Q: An arginine on one strand of the target meets aspartates from separate helices of the binder. What are these proteins?

A: The target is the copper chaperone PCu(A)C from Gammaproteobacteria, and its partner is a 66-residue helical minibinder. The structures are predictions, and every effect comes from comparing modelled interfaces, with nothing measured.

Q: Take this as the target: MNARRFLMGLPLLMLASASFAAPAAVGAEDCRPTIENPWLRAAPPGATSLAAYLVLRNDCAGPVEVVAVESLDFGMPMIHRTVEEGGVSRMRPAGRLLLAPGESLSFEPGGLHLMLMRPNRPLPEGDRARVRLVLADGRKLFAQFPVRRSAP

And this as the starting binder: MSDYEIYRRAVELARETLRDNPGRLPHEIEDELMARWAARHGNDPEIVDILANAFQSAFDEWRAAQ

The predicted pose of the binder on its target:
Amino acid sequence: MNARRFLMGLPLLMLASASFAAPAAVGAEDCRPTIENPWLRAAPPGATSLAAYLVLRNDCAGPVEVVAVESLDFGMPMIHRTVEEGGVSRMRPAGRLLLAPGESLSFEPGGLHLMLMRPNRPLPEGDRARVRLVLADGRKLFAQFPVRRSAP
Amino acid sequence: MSDYEIYRRAVELARETLRDNPGRLPHEIEDELMARWAARHGNDPEIVDILANAFQSAFDEWRAAQ
Repeated sequence: MNARRFLMGLPLLMLASASFAAPAAVGAEDCRPTIENPWLRAAPPGATSLAAYLVLRNDCAGPVEVVAVESLDFGMPMIHRTVEEGGVSRMRPAGRLLLAPGESLSFEPGGLHLMLMRPNRPLPEGDRARVRLVLADGRKLFAQFPVRRSAP
Repeated sequence: MSDYEIYRRAVELARETLRDNPGRLPHEIEDELMARWAARHGNDPEIVDILANAFQSAFDEWRAAQ
């Protein structure tokens, strides 16, 4: 009496659910260079230009380029550097500044500085100025710069 | 010399130089002002930002009086 051959069982679908980790893009979008030790040098009342300093640290995996400075407190913010020409120290436009991954760039007396011109309000010692660095990719790095007689 | 004394003396230097050179515009003399300061007081790269800020204030004063 009849032998039924059973076909071998269901096809072996060995496809474990692809355990894709969540997209890793969050880290790149959340990584911002850091402004450290921001400060603005106090000047006598009525000054129309003030100098500002900081350390910019790029702990991100990609390069960062600073292309401009902006401020709600100044009508003409610029990036300058001190250079020596013919034995005399002079101020020149810095232009754009590139930071490699892991690089830090110091703005300090005798070097790079922000030249913050045309203040729209008094900025006495103990006050704070609002400053943004503009990156080549359109991102902006904001900090408040305390007004001080000397570096922090 | 304190930062405020440096600033005040730099303003006076810029006023003097503009007064003595009535045909020159402020942007034409900034490099000369840096050289004049260095000749009188020595070259100090750490105060160049103070000098530049003072000169700019003197230039703004001069422009407002034109």

How do they fit together?

A: That arginine is target R41, paired with binder D3 and D49. Binder helix 3 lies across the target's strands, helix 1 meets its A43–P44 loop, and helix 2 reaches its R90. Every swap is in the binder, and each step is compared with the parent, the best design so far.

Q: What does N43M+S57A do?

A: Loop residue N43 rests on target V88 and hydrogen-bonds to S89, while S57 on helix 3 bonds to target T48. The variant ranks far lower, with no reliable pose. Neither new side chain can replace those hydrogen bonds, which may explain it.

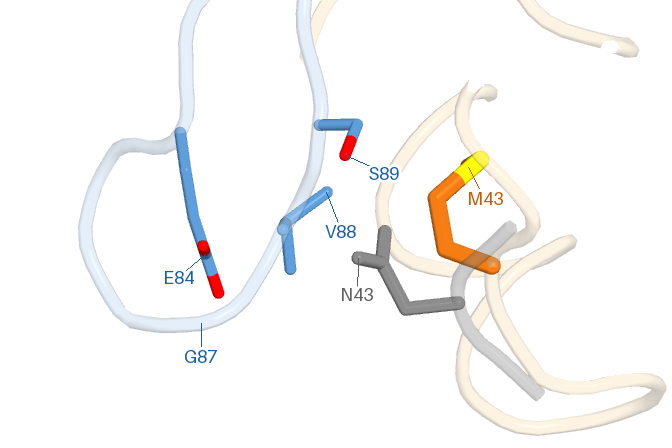
N43M overlaid on the parent's pose near target V88 and S89, with the old side chain gray, the new one orange and target residues blue. Throughout, dashed lines are the polar contacts of just the one model drawn; the text goes by what most predictions agree on, which may be fewer bonds.

Q: And Y4R+D31Y?

A: Y4 lies against target A43, P44 and R149, bonding to the A43 backbone; D31 forms salt bridges with target R90 and R92. Predicted affinity is far lower, and the placement is uncertain. Putting a positive charge near R149 and removing a negative one near R90 could both hurt.

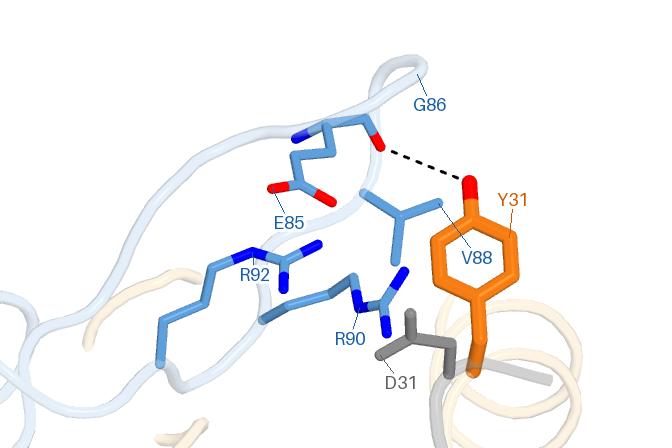
D31Y with target V88, R90 and R92.

Q: How about D49A+S57Y?

A: D49 pairs with target R41, hydrogen-bonds to Y53 and touches A51 and H113; S57 bonds to target T48. This scores far below the parent and has no dependable pose. Alanine gives up the charge pair, and tyrosine may be too large for serine's place.

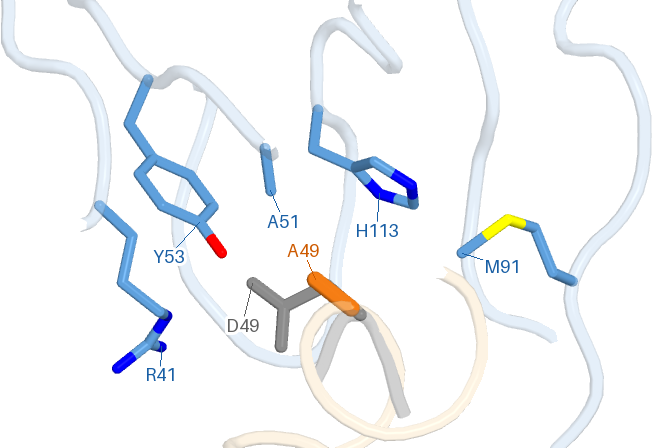
D49A overlaid on the parent's pose, with target R41, Y53 and H113.

Q: What happens with M34T+V48R?

A: M34 on helix 2 only grazes target V88 and S89, whereas V48 on helix 3 nestles against target T82, S89, R90 and M91. The pair ranks far worse, without a trustworthy complex. A long, charged arginine plausibly fits poorly in valine's spot, though threonine may contribute.

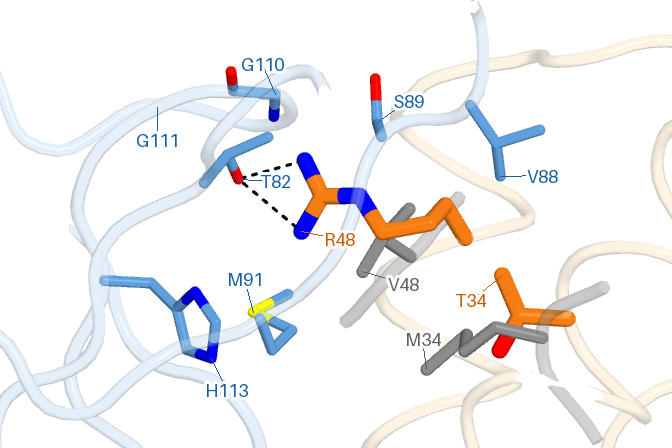
V48R and M34T with target T82, S89 and M91.

Q: And A35G+D49N?

A: A35 brushes target V88 and R90, and D49 holds the salt bridge to target R41. Binding is predicted to be far weaker, with no settled pose. Asparagine keeps aspartate's shape, suggesting that the charge matters, but glycine could also loosen helix 2.

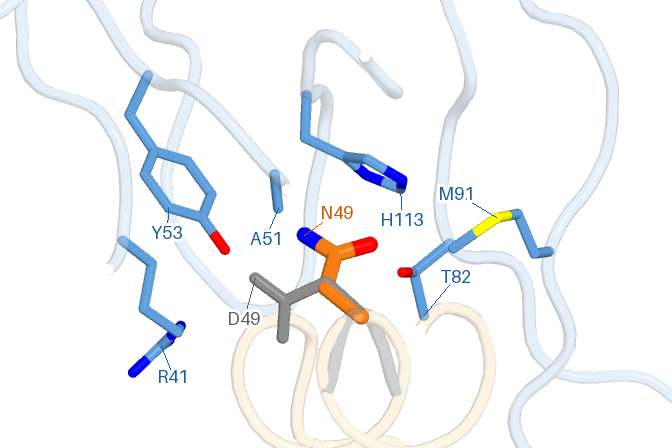
D49N overlaid on the parent's pose, with target R41, Y53 and H113.

Q: What about V48T+A52F?

A: V48 sits against target T82 and S89 through M91, and A52 touches that same M91. The variant ranks about level, so the parent stays. Threonine, shaped like valine, keeps most of its contacts, and phenylalanine adds target H80 and M115. However, binder D49 stops packing on target Y53 and H113, so gains and losses may cancel.

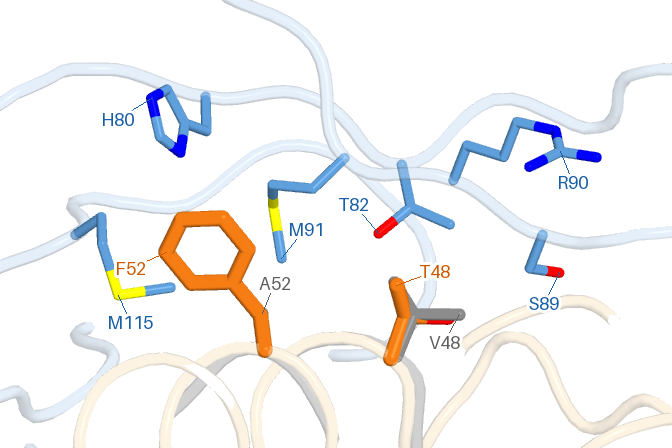
V48T and A52F with target H80, T82, M91 and M115.

Q: How does R8Y+A35D fare?

A: R8 on helix 1 has no lasting target contact, and A35 only skims target V88 and R90. This scores above the parent and replaces it. Y8 now lies on target P44, and D35 forms a salt bridge with target R90. A ring against proline and an acid beside arginine are both sensible matches, and either could account for the gain.

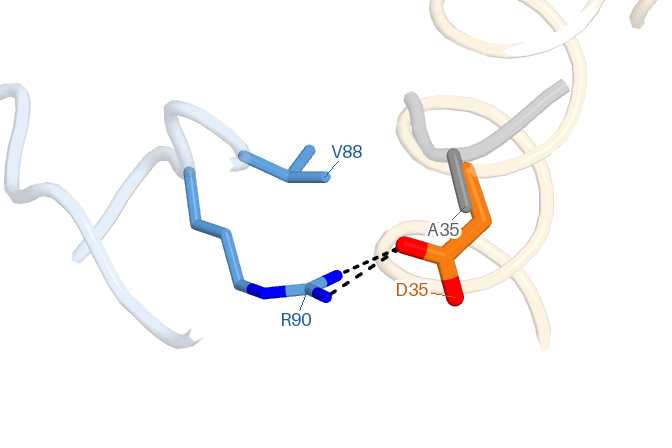
A35D with target V88 and R90.

Q: From there, D35E+V48D?

A: D35 pairs with target R90, and V48 here touches target T82 and S89. The variant ranks lower. E35 keeps the salt bridge, while D48 hydrogen-bonds to target S89 and contacts T82 and M91. The cost of partly burying a charge may outweigh that new bond.

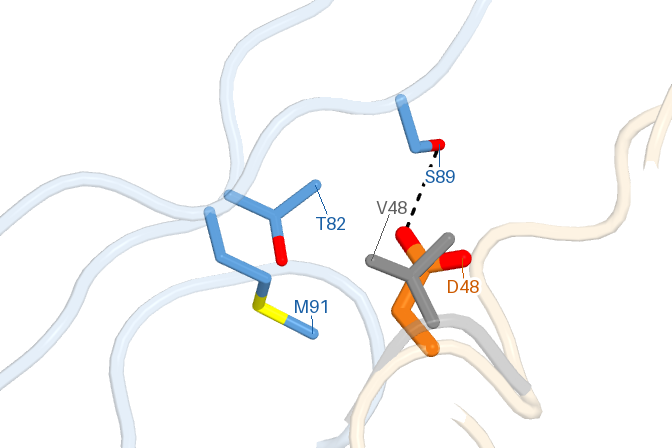
V48D with target T82, S89 and M91.

Q: And D35A+E46G?

A: D35 has its salt bridge to target R90, while E46 on helix 3 hardly reaches target R41 and P109. Predicted affinity is about unchanged, and the parent stays. The bridge disappears, but the G46 backbone bonds to target R41 and binder P45 makes a backbone bond with target G110. Either these compensate or the bridge matters little.

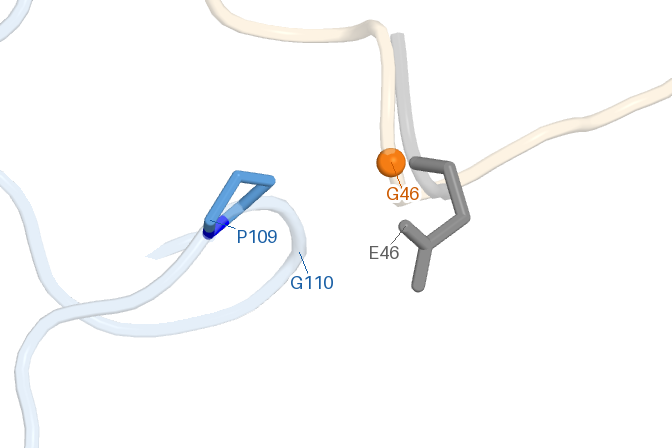
E46G with target P109 and G110.

Q: What does Y4K+E30I give?

A: Y4 covers target A43, P44 and R149, and E30 on helix 2 just brushes target M91. It ranks far worse, with no credible pose. As with arginine earlier, trading the ring for a positive charge near R149 is a likely cause, though neither swap is tested alone.

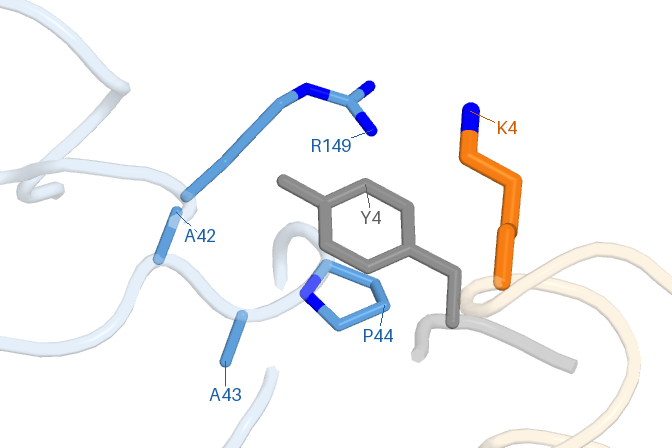
Y4K with target A43, P44 and R149.

Q: And Y4W+M34F?

A: Y4 has that same patch and its bond to the target A43 backbone; M34 lightly touches target V88 through R90. The variant is predicted to bind more tightly and becomes the parent. W4 loses the hydrogen bond but extends onto target P45, and F34 rests on target R90. Broader ring surfaces against prolines and arginine probably help, though the credit cannot be divided.

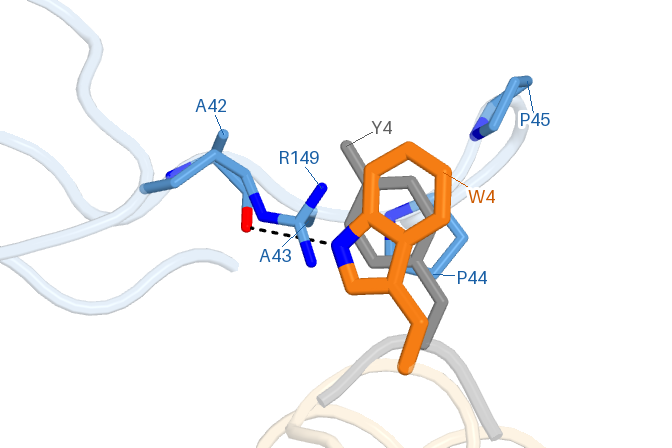
Y4W with target A43, P44, P45 and R149.

Q: How does Y8R+N53R compare?

A: Y8 rests on target P44, and N53 on helix 3 hydrogen-bonds to target S49 and touches L50. It scores far below the parent. R8 finds no stable partner, while R53 reaches target A51 and M115 but comes close to R41. Repulsion there, along with the lost hydrogen bond and proline contact, is a plausible reason.

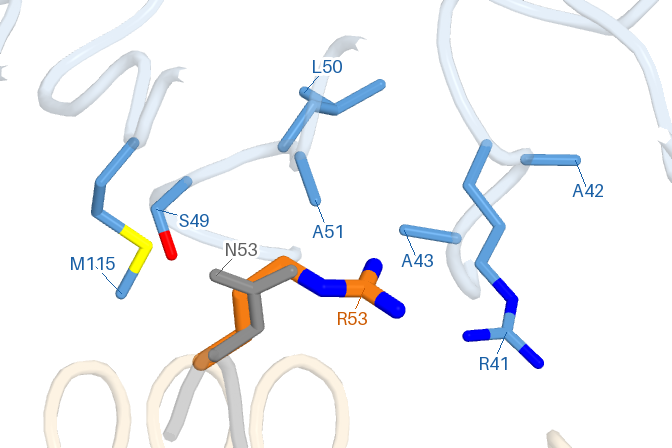
N53R with target R41, S49, L50 and M115.

Q: What about V48M+D60R?

A: V48 fits against target T82 and S89 through M91, and D60 on helix 3 hydrogen-bonds to target T48. Predicted affinity is far lower. The binder adopts a different pose, with M48 making no consistent contact and R60 touching target T34. The longer side chains may not fit the original arrangement.

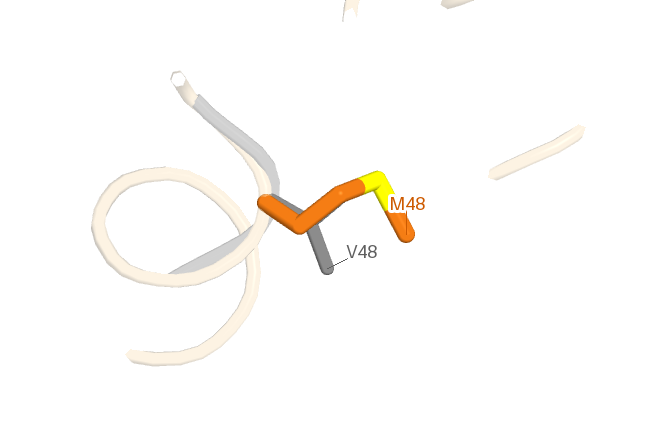
V48M with the parent binder laid onto the variant's pose, and no target residue near enough to draw.

Q: And E30F+V48L?

A: E30 grazes target M91, and V48 has the same neighbours as before. The pair ranks far lower. F30 still only grazes M91 and L48 keeps valine's partners, but binder D31 loses its salt bridge to target R90, F34 leaves R90, and N43 stops packing on target S89. The extra bulk may push this side of the binder away.

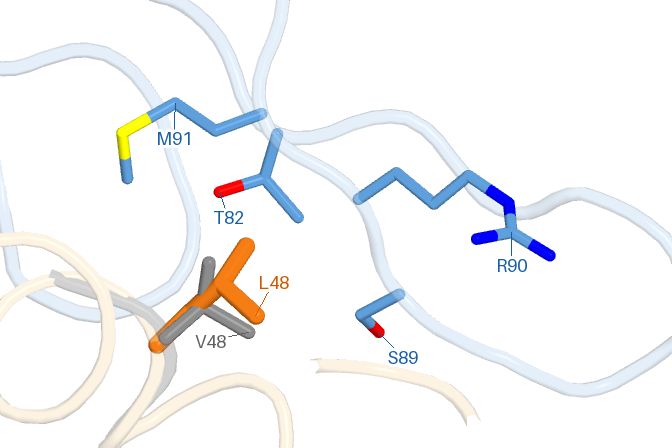
V48L with target T82, S89, R90 and M91.

Q: What happens with P45T+D60T?

A: Binder P45, early in helix 3, skims target T82, S89 and G110; D60 bonds to target T48. The variant ranks worse. Yet T45 gains a hydrogen bond to target S89 and packs on G110, and T60 keeps the bond to target T48. The contacts do not explain the drop.

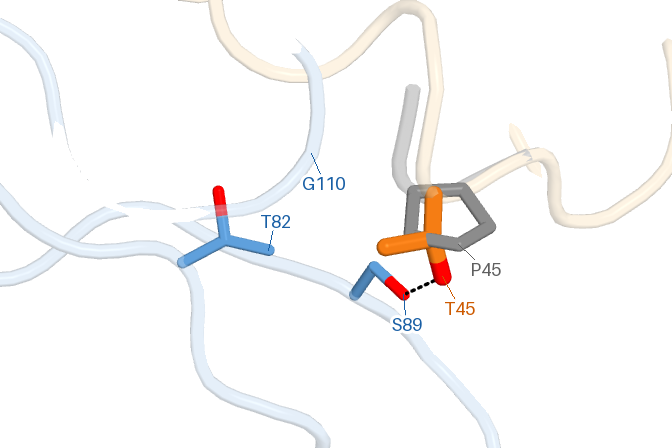
P45T with target T82, S89 and G110.

Q: And F34T+D60H?

A: F34 lies on target R90, and D60 hydrogen-bonds to target T48. Binding is predicted to be far weaker. T34 hardly reaches the target, and H60 touches target T48 without bonding to it. Each swap removes an interaction, so both may contribute.

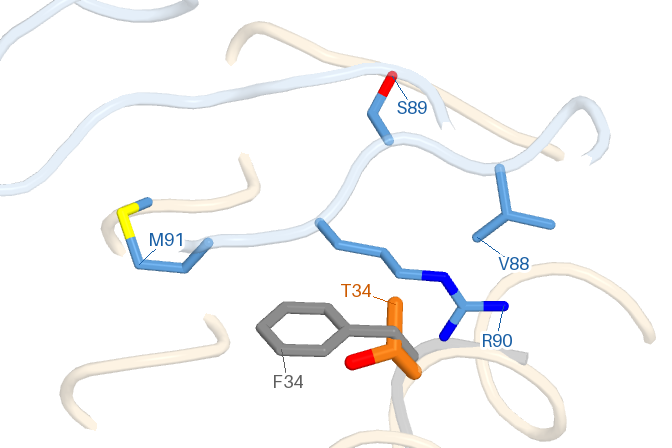
F34T with target V88, S89, R90 and M91.

Q: How about W4L+F34W?

A: W4 spans target A43 through P45 and R149, while F34 lies on target R90. This scores below the parent. L4 retains only P44, and binder Y7 loses target A47. W34 adds target M91, but binder D31 stops packing on R90. Leucine probably covers too little of the loop, though tryptophan may also crowd D31.

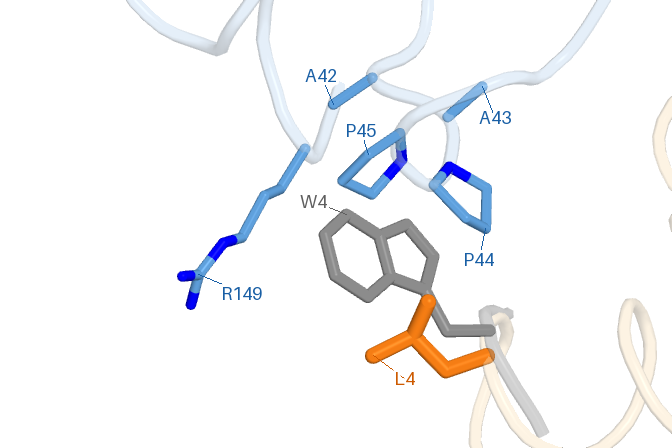
W4L with target A43, P44, P45 and R149.

Q: And E46D+N53Y?

A: E46 touches target P109, and N53 bonds to target S49 beside L50. The variant ranks far lower. D46 scarcely reaches P109, while the new tyrosine spreads over target A43, S49 through A51 and M115 without the hydrogen bond. As with arginine here, more contact seems a poor substitute for a small polar fit.

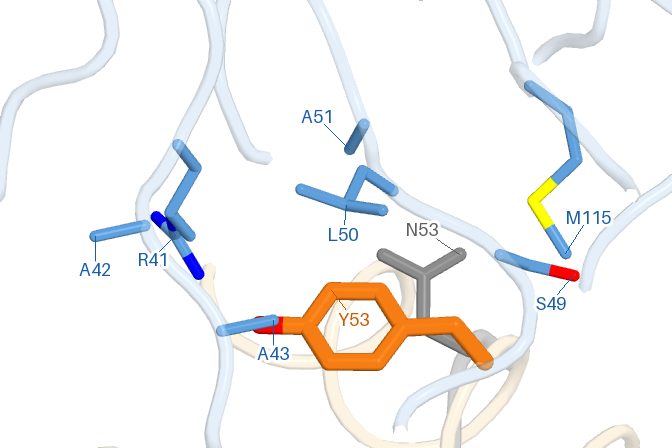
N53Y with target A43, S49, L50, A51 and M115.

Q: Which design comes out best overall?

A: The one carrying Y4W+R8Y+M34F+A35D, which ranks far better than the start and has a confidently predicted interface. Its sequence is: MSDWEIYYRAVELARETLRDNPGRLPHEIEDELFDRWAARHGNDPEIVDILANAFQSAFDEWRAAQ

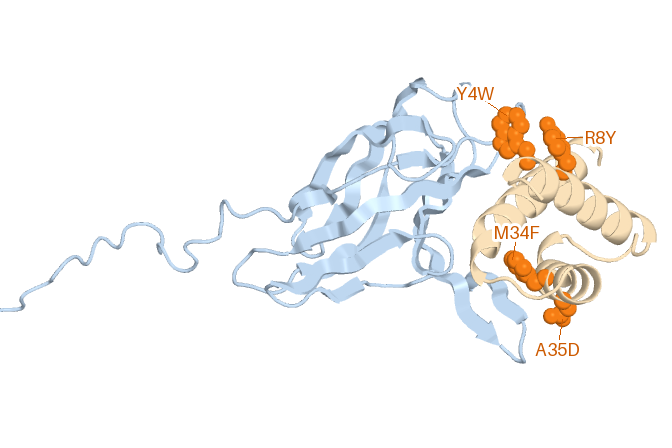
The whole final complex, with the target pale blue, the binder pale orange and side chains that differ from the start as orange spheres.

Q: What does this target want from a binder?

A: Swaps come in pairs, so single positions remain inferences. The predictions favor aromatic rings at the edges: binder W4 and Y8 on the target's proline-rich loop around P44, and F34 on target R90. They favor acids facing the target's arginines, with binder D49 and D3 at R41 and D31 at R90 and R92. Binder D35 also suits R90, but appears dispensable.

Elsewhere they favor keeping compact side chains. Binder position 48 suits valine, or perhaps threonine, against target T82 and M91. Binder N43 and N53 supply hydrogen bonds to target S89 and S49 respectively, and S57 and D60 bond to target T48. The predictions argue against positive charge at binder positions 4 and 53, a neutral residue at 49, anything larger or charged at 48, and bulk in place of those hydrogen bonds.